Side-chain replacements at a nanobody interface with precorrin-2 dehydrogenase/sirohydrochlorin ferrochelatase

The target was the bifunctional precorrin-2 dehydrogenase/sirohydrochlorin ferrochelatase of Peptostreptococcus porci, or possibly one domain of it: MFFPMMIDIEQMKVLIVGGGKIAYRKYNNVAMYANNITIVAKSFNESFLKEEFLKDNTDVKLLEKGFELSDLDGYDMVYAATDDRALNMAISEHCHSKKILVNSVDNHENSSFINMG

The starting binder was a nanobody (VHH) of 113 residues: QVQLQESGGGLVQPGGSLRLSCAASGTDSSLKSVGWYRQAPGKERELVASILRSGRIIYAESVEGRFTISRDNVKNTLYLQMNSLKPEDTAMYYCRDYDTDSWGQGTQVTVSS

The predicted pose of the binder on its target:
Amino acid sequence: MFFPMMIDIEQMKVLIVGGGKIAYRKYNNVAMYANNITIVAKSFNESFLKEEFLKDNTDVKLLEKGFELSDLDGYDMVYAATDDRALNMAISEHCHSKKILVNSVDNHENSSFINMG
Amino acid sequence: QVQLQESGGGLVQPGGSLRLSCAASGTDSSLKSVGWYRQAPGKERELVASILRSGRIIYAESVEGRFTISRDNVKNTLYLQMNSLKPEDTAMYYCRDYDTDSWGQGTQVTVSS
């Protein structure tokens, strides 16, 4: 059951898993509040590769690699934002077992937090 | 490091059955969060079925009720029982370990009309 609260995420380590349009939208929302954001994907949608995005978002870390569940370790907050719902669920299960905050973009039942709005 | 080897593919008539196997080996060969994917010619690879560390099972809508995923932790093997096969099920089938992002080489399933 979700409890409404305001959390200061400025100093949190945030990981976004996925490189598509959904991941791009999540980044833009969370970047207004967090300073330490990493995005991991095998490939990145064209929106991430535009010169104007890269120029305006110099602090974000884009990791182009195969994703392993151990990549989640050490993060405070994770967005499971891939187009593969089974992978998103596997990410969510790993995060729950490690008490990492997770938002699964395809199902609130797999999330430990949701963003209002 | 995990290595995955699929087997059990072949040619079958519509309405037939096949059982795919995926044997895991290597230093981290535990099959905890695993799944089957398939790729037909000219199409993107798609999820078929997954079984997660919790035991939660996920099926693609197109195969639900016809396919059954299971695993044997003693044999370190993932299975896919495919019943009531249709020409649309024709594809290369791959197993995947989510923990290590490891993929097998695939096994071909062909359902002839």

Residues are numbered sequentially along each chain, without an antibody numbering scheme. All structures and effects on binding described here came from calculation rather than experiment.

The site centred on target residues R85, A86, L87, M89, A90 and E93, all helical, together with the loop residue D84. From the binder's framework, Y37 hydrogen-bonded to target D84 and L47 rested on target A86. In CDR2, L52, R56 and I58 covered the helix, while S54, R56 and Y59 formed hydrogen bonds with target E93, N110 and R85, respectively. In CDR3, Y98 lay against target L87 and A90, D99 paired its backbone with that of target L69, and R96 and D101 formed salt bridges with target D84 and K42. This design served as the first lead.

1. Y59→N in CDR2 and Y98→S in CDR3 were predicted to destabilize the complex greatly. Binder Y59 had made a backbone hydrogen bond with target R85, and Y98 had covered target L87 and A90. Serine offers little to such a nonpolar patch, a plausible cost, but the design could not be placed reliably and its new contacts were unknown.

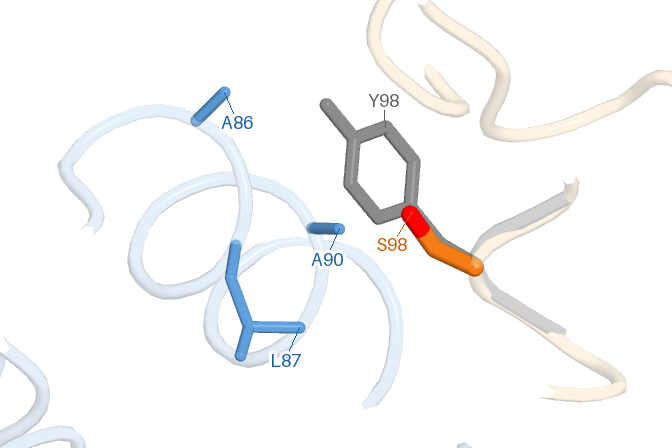
Y98→S overlaid on the earlier pose, with the old side chain in gray, the new one in orange and target A86, L87 and A90 in blue. Only one of the repeated predictions is pictured each time, with dashes for its possible hydrogen bonds; the text goes by what most predictions agree on, which may be fewer bonds.

2. The design carrying S54→K, R56→N, Y98→L and D101→L ranked far lower than the start. It removed the side chains that had hydrogen-bonded to target E93 and N110, the ring over target L87 and the charge paired with target K42. No dependable binding geometry emerged, and the loss could not be assigned to any one replacement.

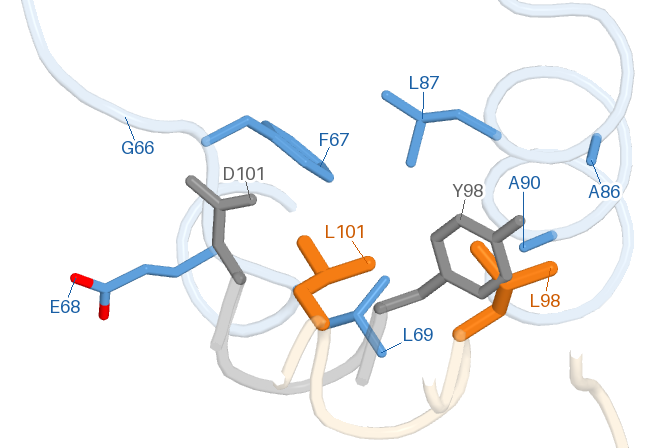
Y98→L and D101→L, with target G66 to L69, A86, L87 and A90.

3. L52→F in CDR2 and D99→E in CDR3 gave a predicted gain. F52 kept the leucine's contacts with target M89, A90 and E93 and also reached A86, suggesting that the broader ring covered the helix more fully. E99 retained the backbone bond to target L69 and now packed against that residue. Binder R53 and Y98 gained contacts with target E93 and A86, respectively. Both replacements were carried forward, their separate contributions unresolved.

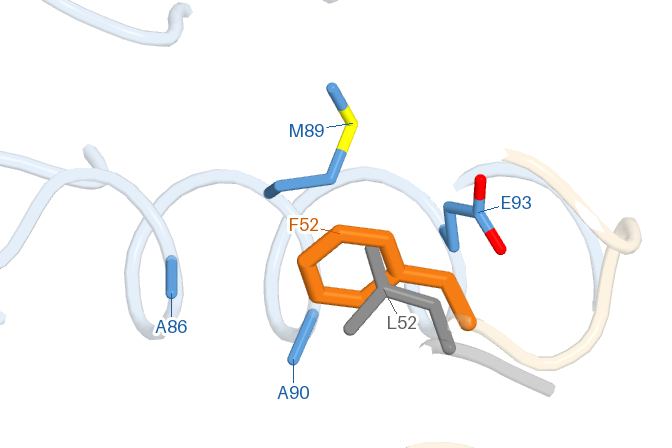
L52→F beside target A86, M89, A90 and E93.

4. The combination of F52→S, R56→N, E99→D and D101→G was disfavored relative to the current lead. S52 traded the ring's packing for a hydrogen bond to target E93, N56 only grazed the helix, D99 kept just the backbone bond to target L69, and G101 gave up the salt bridge to target K42. The new polar bond apparently could not repay these combined losses.

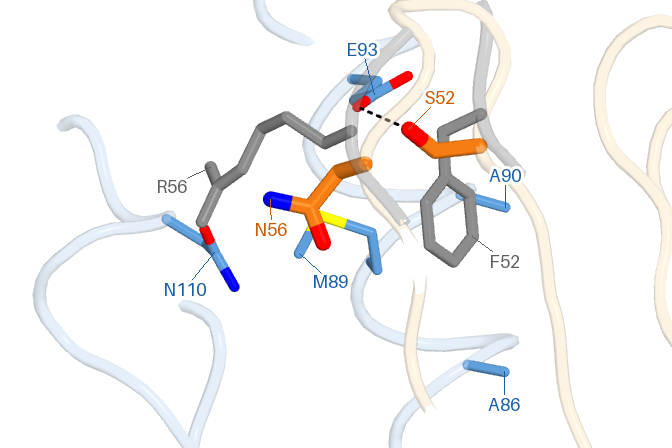
F52→S and R56→N, with target A86, M89, A90, E93 and N110.

5. A large predicted loss followed F52→V and E99→M. The smaller valine still met target M89, A90 and E93 but fell short of A86, and binder L47 and R53 also lost contacts. M99 preserved the backbone bond and lay against target L69 and S70. Added contact in CDR3 thus seemed unable to offset thinner coverage of the helix, although the methionine may have carried its own cost.

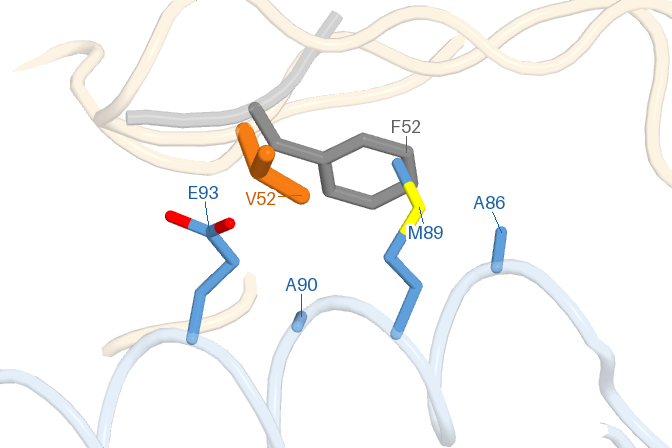
F52→V beside target A86, M89, A90 and E93.

6. With F52→L, I58→P, Y98→R and T100→W, the design ranked far lower. In the current lead, F52, I58 and Y98 had converged on target A86, whereas T100 only brushed target E68. Proline could have distorted the CDR2 strand, and arginine would bring charge to a nonpolar patch, but without a trustworthy pose these remained conjectures.

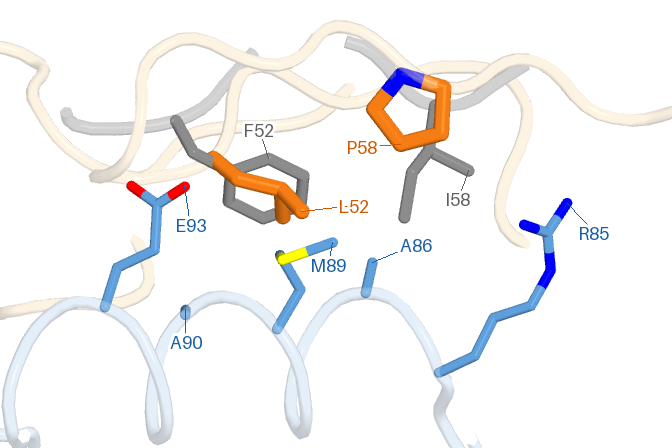
F52→L and I58→P overlaid on the earlier pose, with target R85, A86, M89, A90 and E93.

7. S33→N in CDR1 and E99→Q left the ranking essentially unchanged, and neither was kept. N33 packed against target L69 and A90, where serine had hardly reached A90. Q99 reproduced the glutamate's contacts with target L69, suggesting that charge mattered little there. Binder L47 lost its contact with target R85, and R53 those with target E93 and S97, which may have cancelled any benefit.

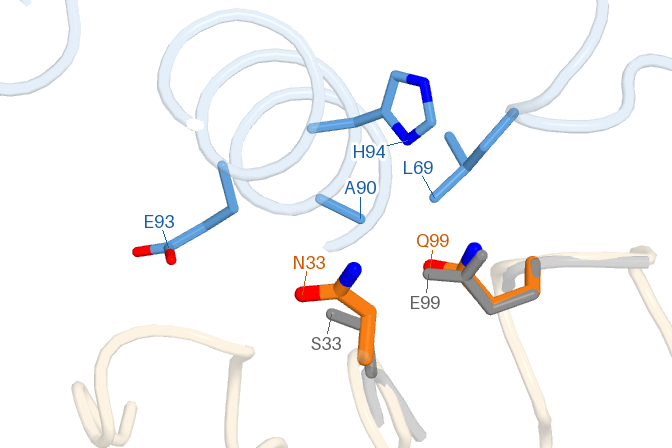
E99→Q and S33→N, with target L69, A90, E93 and H94.

8. Two CDR2 replacements, S50→A and R56→N, were predicted to stabilize the complex. N56 stayed against target M89 and exchanged the arginine's hydrogen bond to target N110 for one to E93, joining binder S54 at that residue. A short amide may have been easier to hold in place than a long, flexible arginine. Position 50 remained at the margin of target A86, though a contribution from alanine could not be excluded. Both replacements entered the current lead.

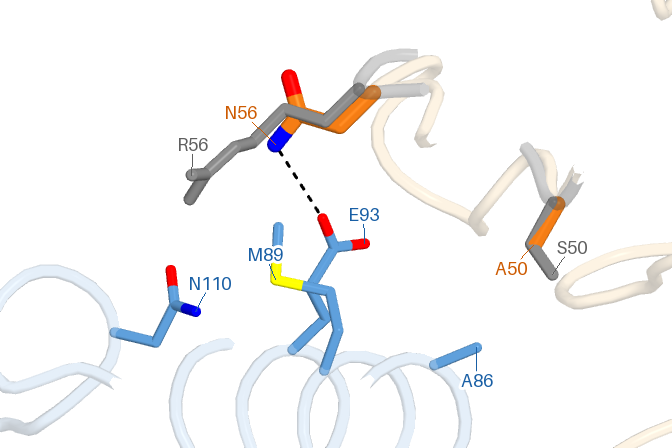
R56→N and S50→A, with target A86, M89, E93 and N110.

9. The calculation was roughly indifferent to R53→E and Y98→I, so the current lead stood. E53 lost the arginine's hydrogen bond to target S97, and I98 held target A86 and L87 but not A90. Binder I58 shifted from target M89 to R85 and A86. Neither the S97 bond nor an aromatic ring at binder position 98 appeared indispensable.

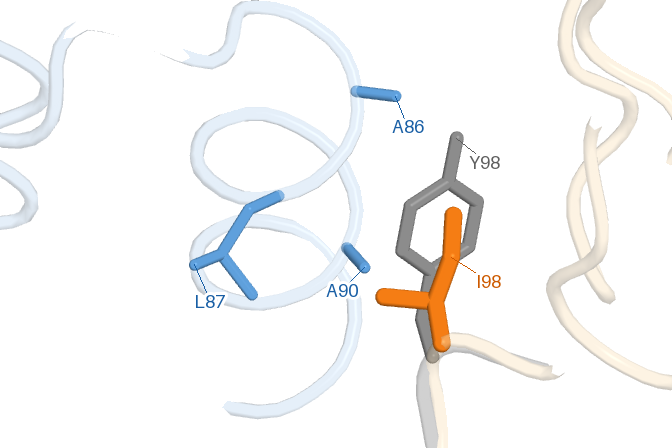
Y98→I beside target A86, L87 and A90.

10. S54→T, N56→S, Y98→D and T100→N were strongly disfavored. Both binder side chains that had bonded to target E93 were altered, and a carboxylate replaced the ring over target A86, L87 and A90. Burying a charge there would probably be costly, but the modelled arrangement was too uncertain to show it.

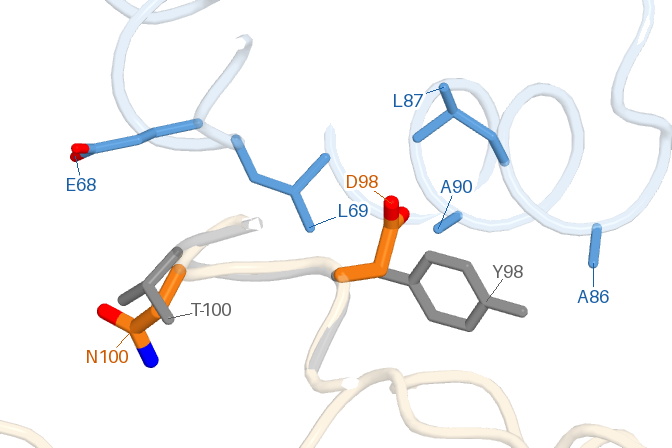
Y98→D and T100→N overlaid on the earlier pose, with target E68, L69, A86, L87 and A90.

11. S33→E together with S54→P produced a predicted loss. The binder adopted a different pose, in which E33 touched target A86 and lay near the like-charged target D84. P54, having neither a hydroxyl nor a backbone NH, lost the serine's bonds to target E93 and made no lasting contact. Repulsion and the missing bonds could each have contributed.

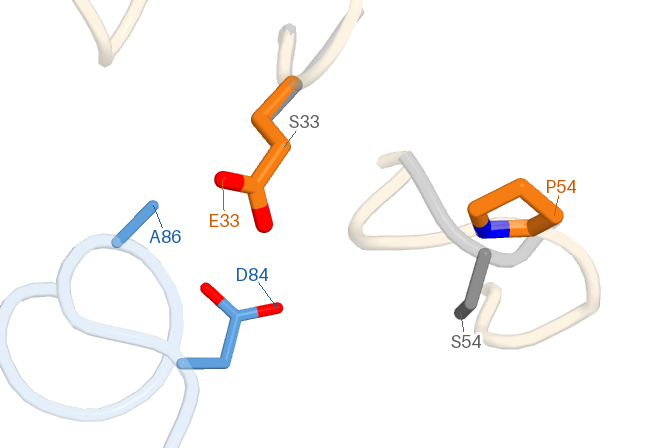
S33→E and S54→P with target D84 and A86, the earlier binder overlaid on the new pose.

12. The design combining F52→Y, S54→E, Y59→F and R96→S ranked far below the current lead. It removed the salt bridge from binder R96 to target D84 and put an acid where S54 had bonded to target E93. Both changes seemed ill suited to those acidic partners, although no reliable structure was obtained to confirm this.

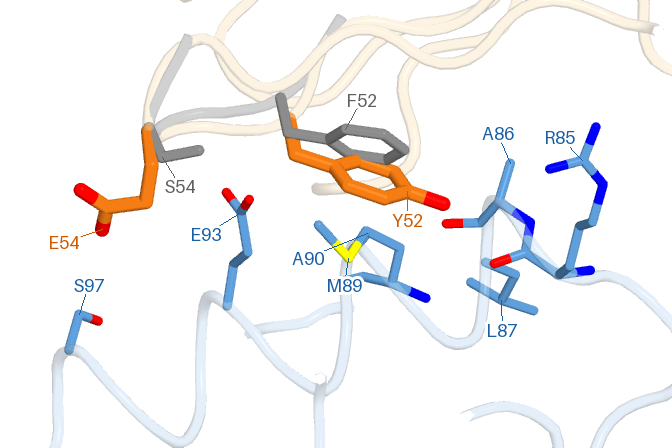
F52→Y and S54→E overlaid on the earlier pose, with target residues including A86, M89, A90 and E93.

13. S30→G, R53→Y, I57→L and D101→G, spread over all three CDRs, were favored by the calculation. Binder positions 30 and 57 made no persistent target contact before or after. Y53 lost the hydrogen bond to target S97 and only skimmed E93, while G101 lost the salt bridge to target K42 and scarcely met F67. The contacts therefore did not explain the gain. All four replacements were carried forward.

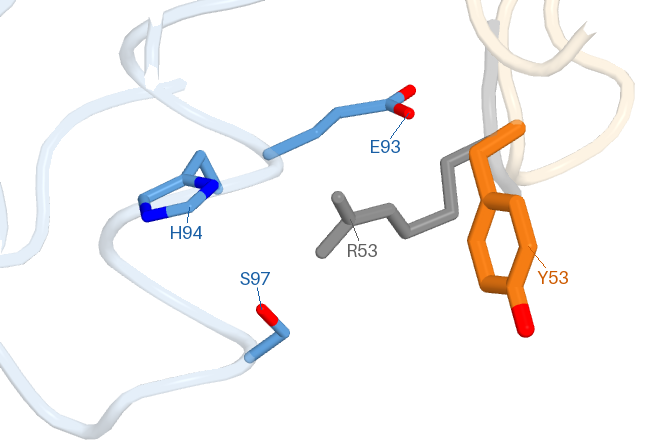
R53→Y beside target E93, H94 and S97.

14. F52→Y and Y59→L were predicted to destabilize the complex severely. Y52 kept the ring's packing and added a hydrogen bond to the backbone of target A86. However, binder S54 lost its backbone bond with target E93, and L59 lost the one with target R85. Accommodating the hydroxyl may have displaced CDR2, but the leucine could equally have been responsible.

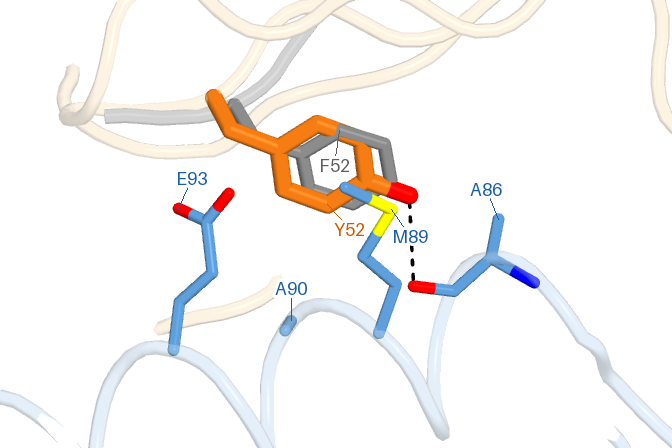
F52→Y beside target A86, M89, A90 and E93.

15. For F52→I and Y53→G, the predicted loss was large. Isoleucine touched the same target residues as phenylalanine, and position 53 remained peripheral, yet binder S54 and N56 lost all their hydrogen bonds to target E93. A branched side chain or a more flexible backbone may have disturbed the loop shape that presented these donors.

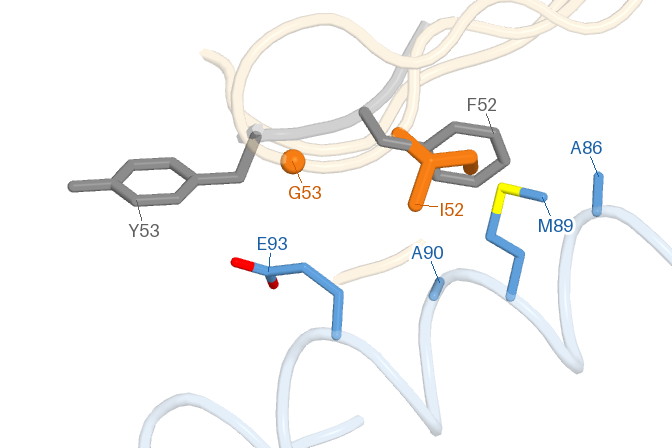
F52→I and Y53→G, with target A86, M89, A90 and E93.

16. Pairing F52→V with S54→Y gave a design that ranked far lower. Its position on the target was unresolved. Valine presumably covered less of the helix than F52 had, and tyrosine would hold its hydroxyl much farther from the backbone than the serine that had bonded to target E93.

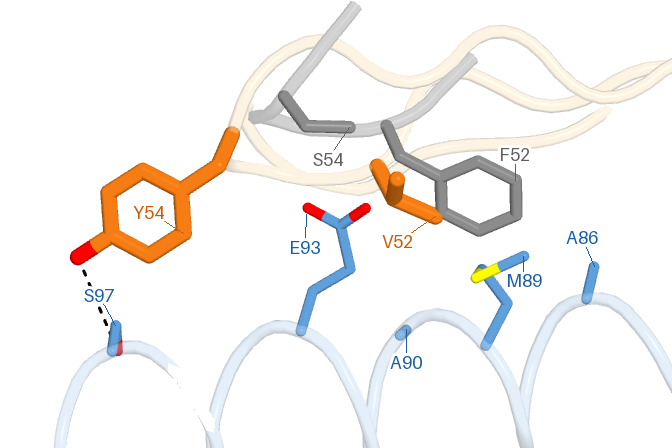
F52→V and S54→Y, with target A86, M89, A90, E93 and S97.

17. F52→L and S54→R were heavily disfavored by the calculation. Arginine might in principle have replaced the serine's bonds with a salt bridge to target E93, but no convincing pose was found. Its bulk, the loss of the ring at binder position 52, or both may have outweighed the complementary charge.

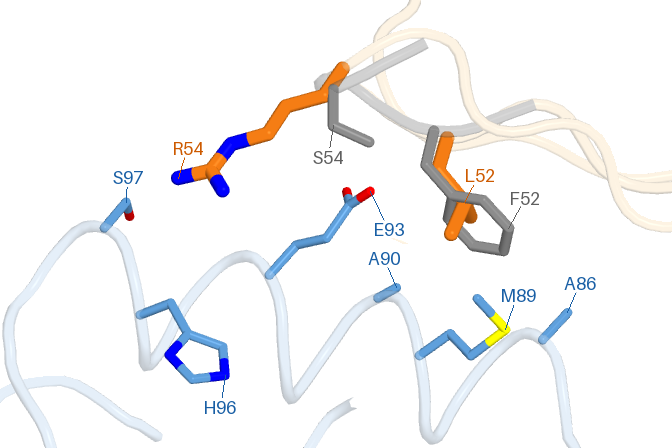
F52→L and S54→R, with target A86, M89, A90, E93, H96 and S97.

18. S33→K, F52→I, N56→E and R96→Q brought a large predicted loss. Besides removing the ring from the helix, they put an acid where binder N56 had bonded to target E93 and neutralized the partner of target D84. Poorer charge complementarity was a likely factor, although the new contacts could not be established.

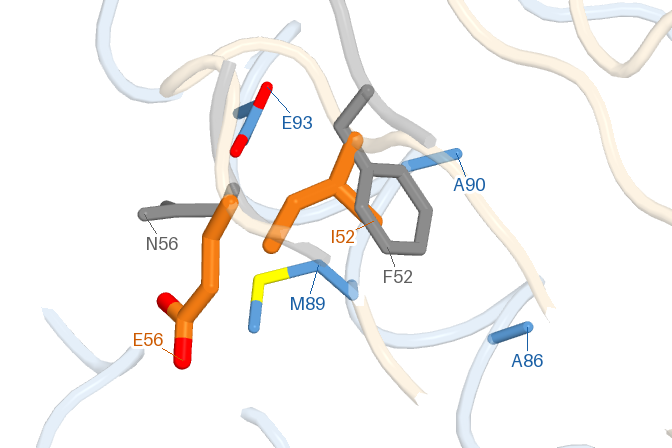
F52→I and N56→E overlaid on the earlier pose, with target A86, M89, A90 and E93.

Design 13 was the best overall, ranking far higher than the start with a confidently predicted interface. It carried S30→G, S50→A, L52→F, R53→Y, R56→N, I57→L, D99→E and D101→G, giving the sequence: QVQLQESGGGLVQPGGSLRLSCAASGTDSGLKSVGWYRQAPGKERELVAAIFYSGNLIYAESVEGRFTISRDNVKNTLYLQMNSLKPEDTAMYYCRDYETGSWGQGTQVTVSS

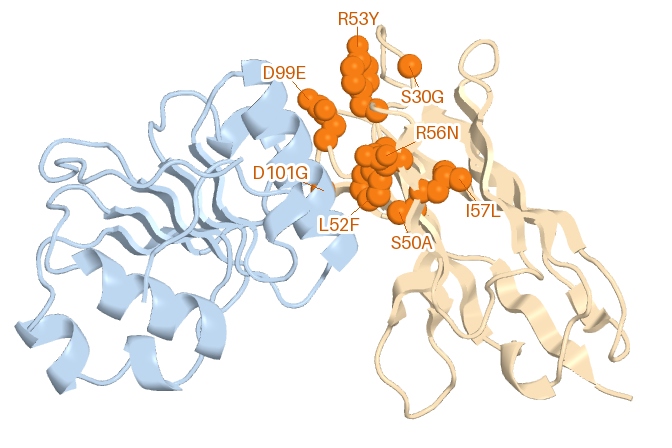
The final complex, with the target in pale blue, the binder in pale orange and the side chains that differ from the start as orange spheres.

Taken together, the predictions favored a binder that covered the nonpolar helical face at target A86, L87, M89 and A90 while satisfying the acids on either side. In the binder, this meant phenylalanine at position 52, the small neutral donors S54 and N56 facing target E93, and the positive R96 facing target D84. Binder Y37 and L47, which were never varied, supported this arrangement along with I58 and Y59. Position 98 accepted tyrosine or isoleucine, although a design containing leucine there ranked far lower. Position 99 bonded to target L69 through its backbone and accommodated glutamate or glutamine, while the polar contacts with target K42, S97 and N110 appeared expendable.

The predictions disfavored every design that replaced binder F52, S54, Y59 or R96, as well as those with serine or a charge at position 98, proline in CDR2, or an acid near target D84 or E93. Because replacements always came in groups, these preferences were inferred from recurring patterns. Added contacts alone were a poor guide, and the calculation favored keeping aromatic packing on the helix together with the hydrogen bonds to target E93.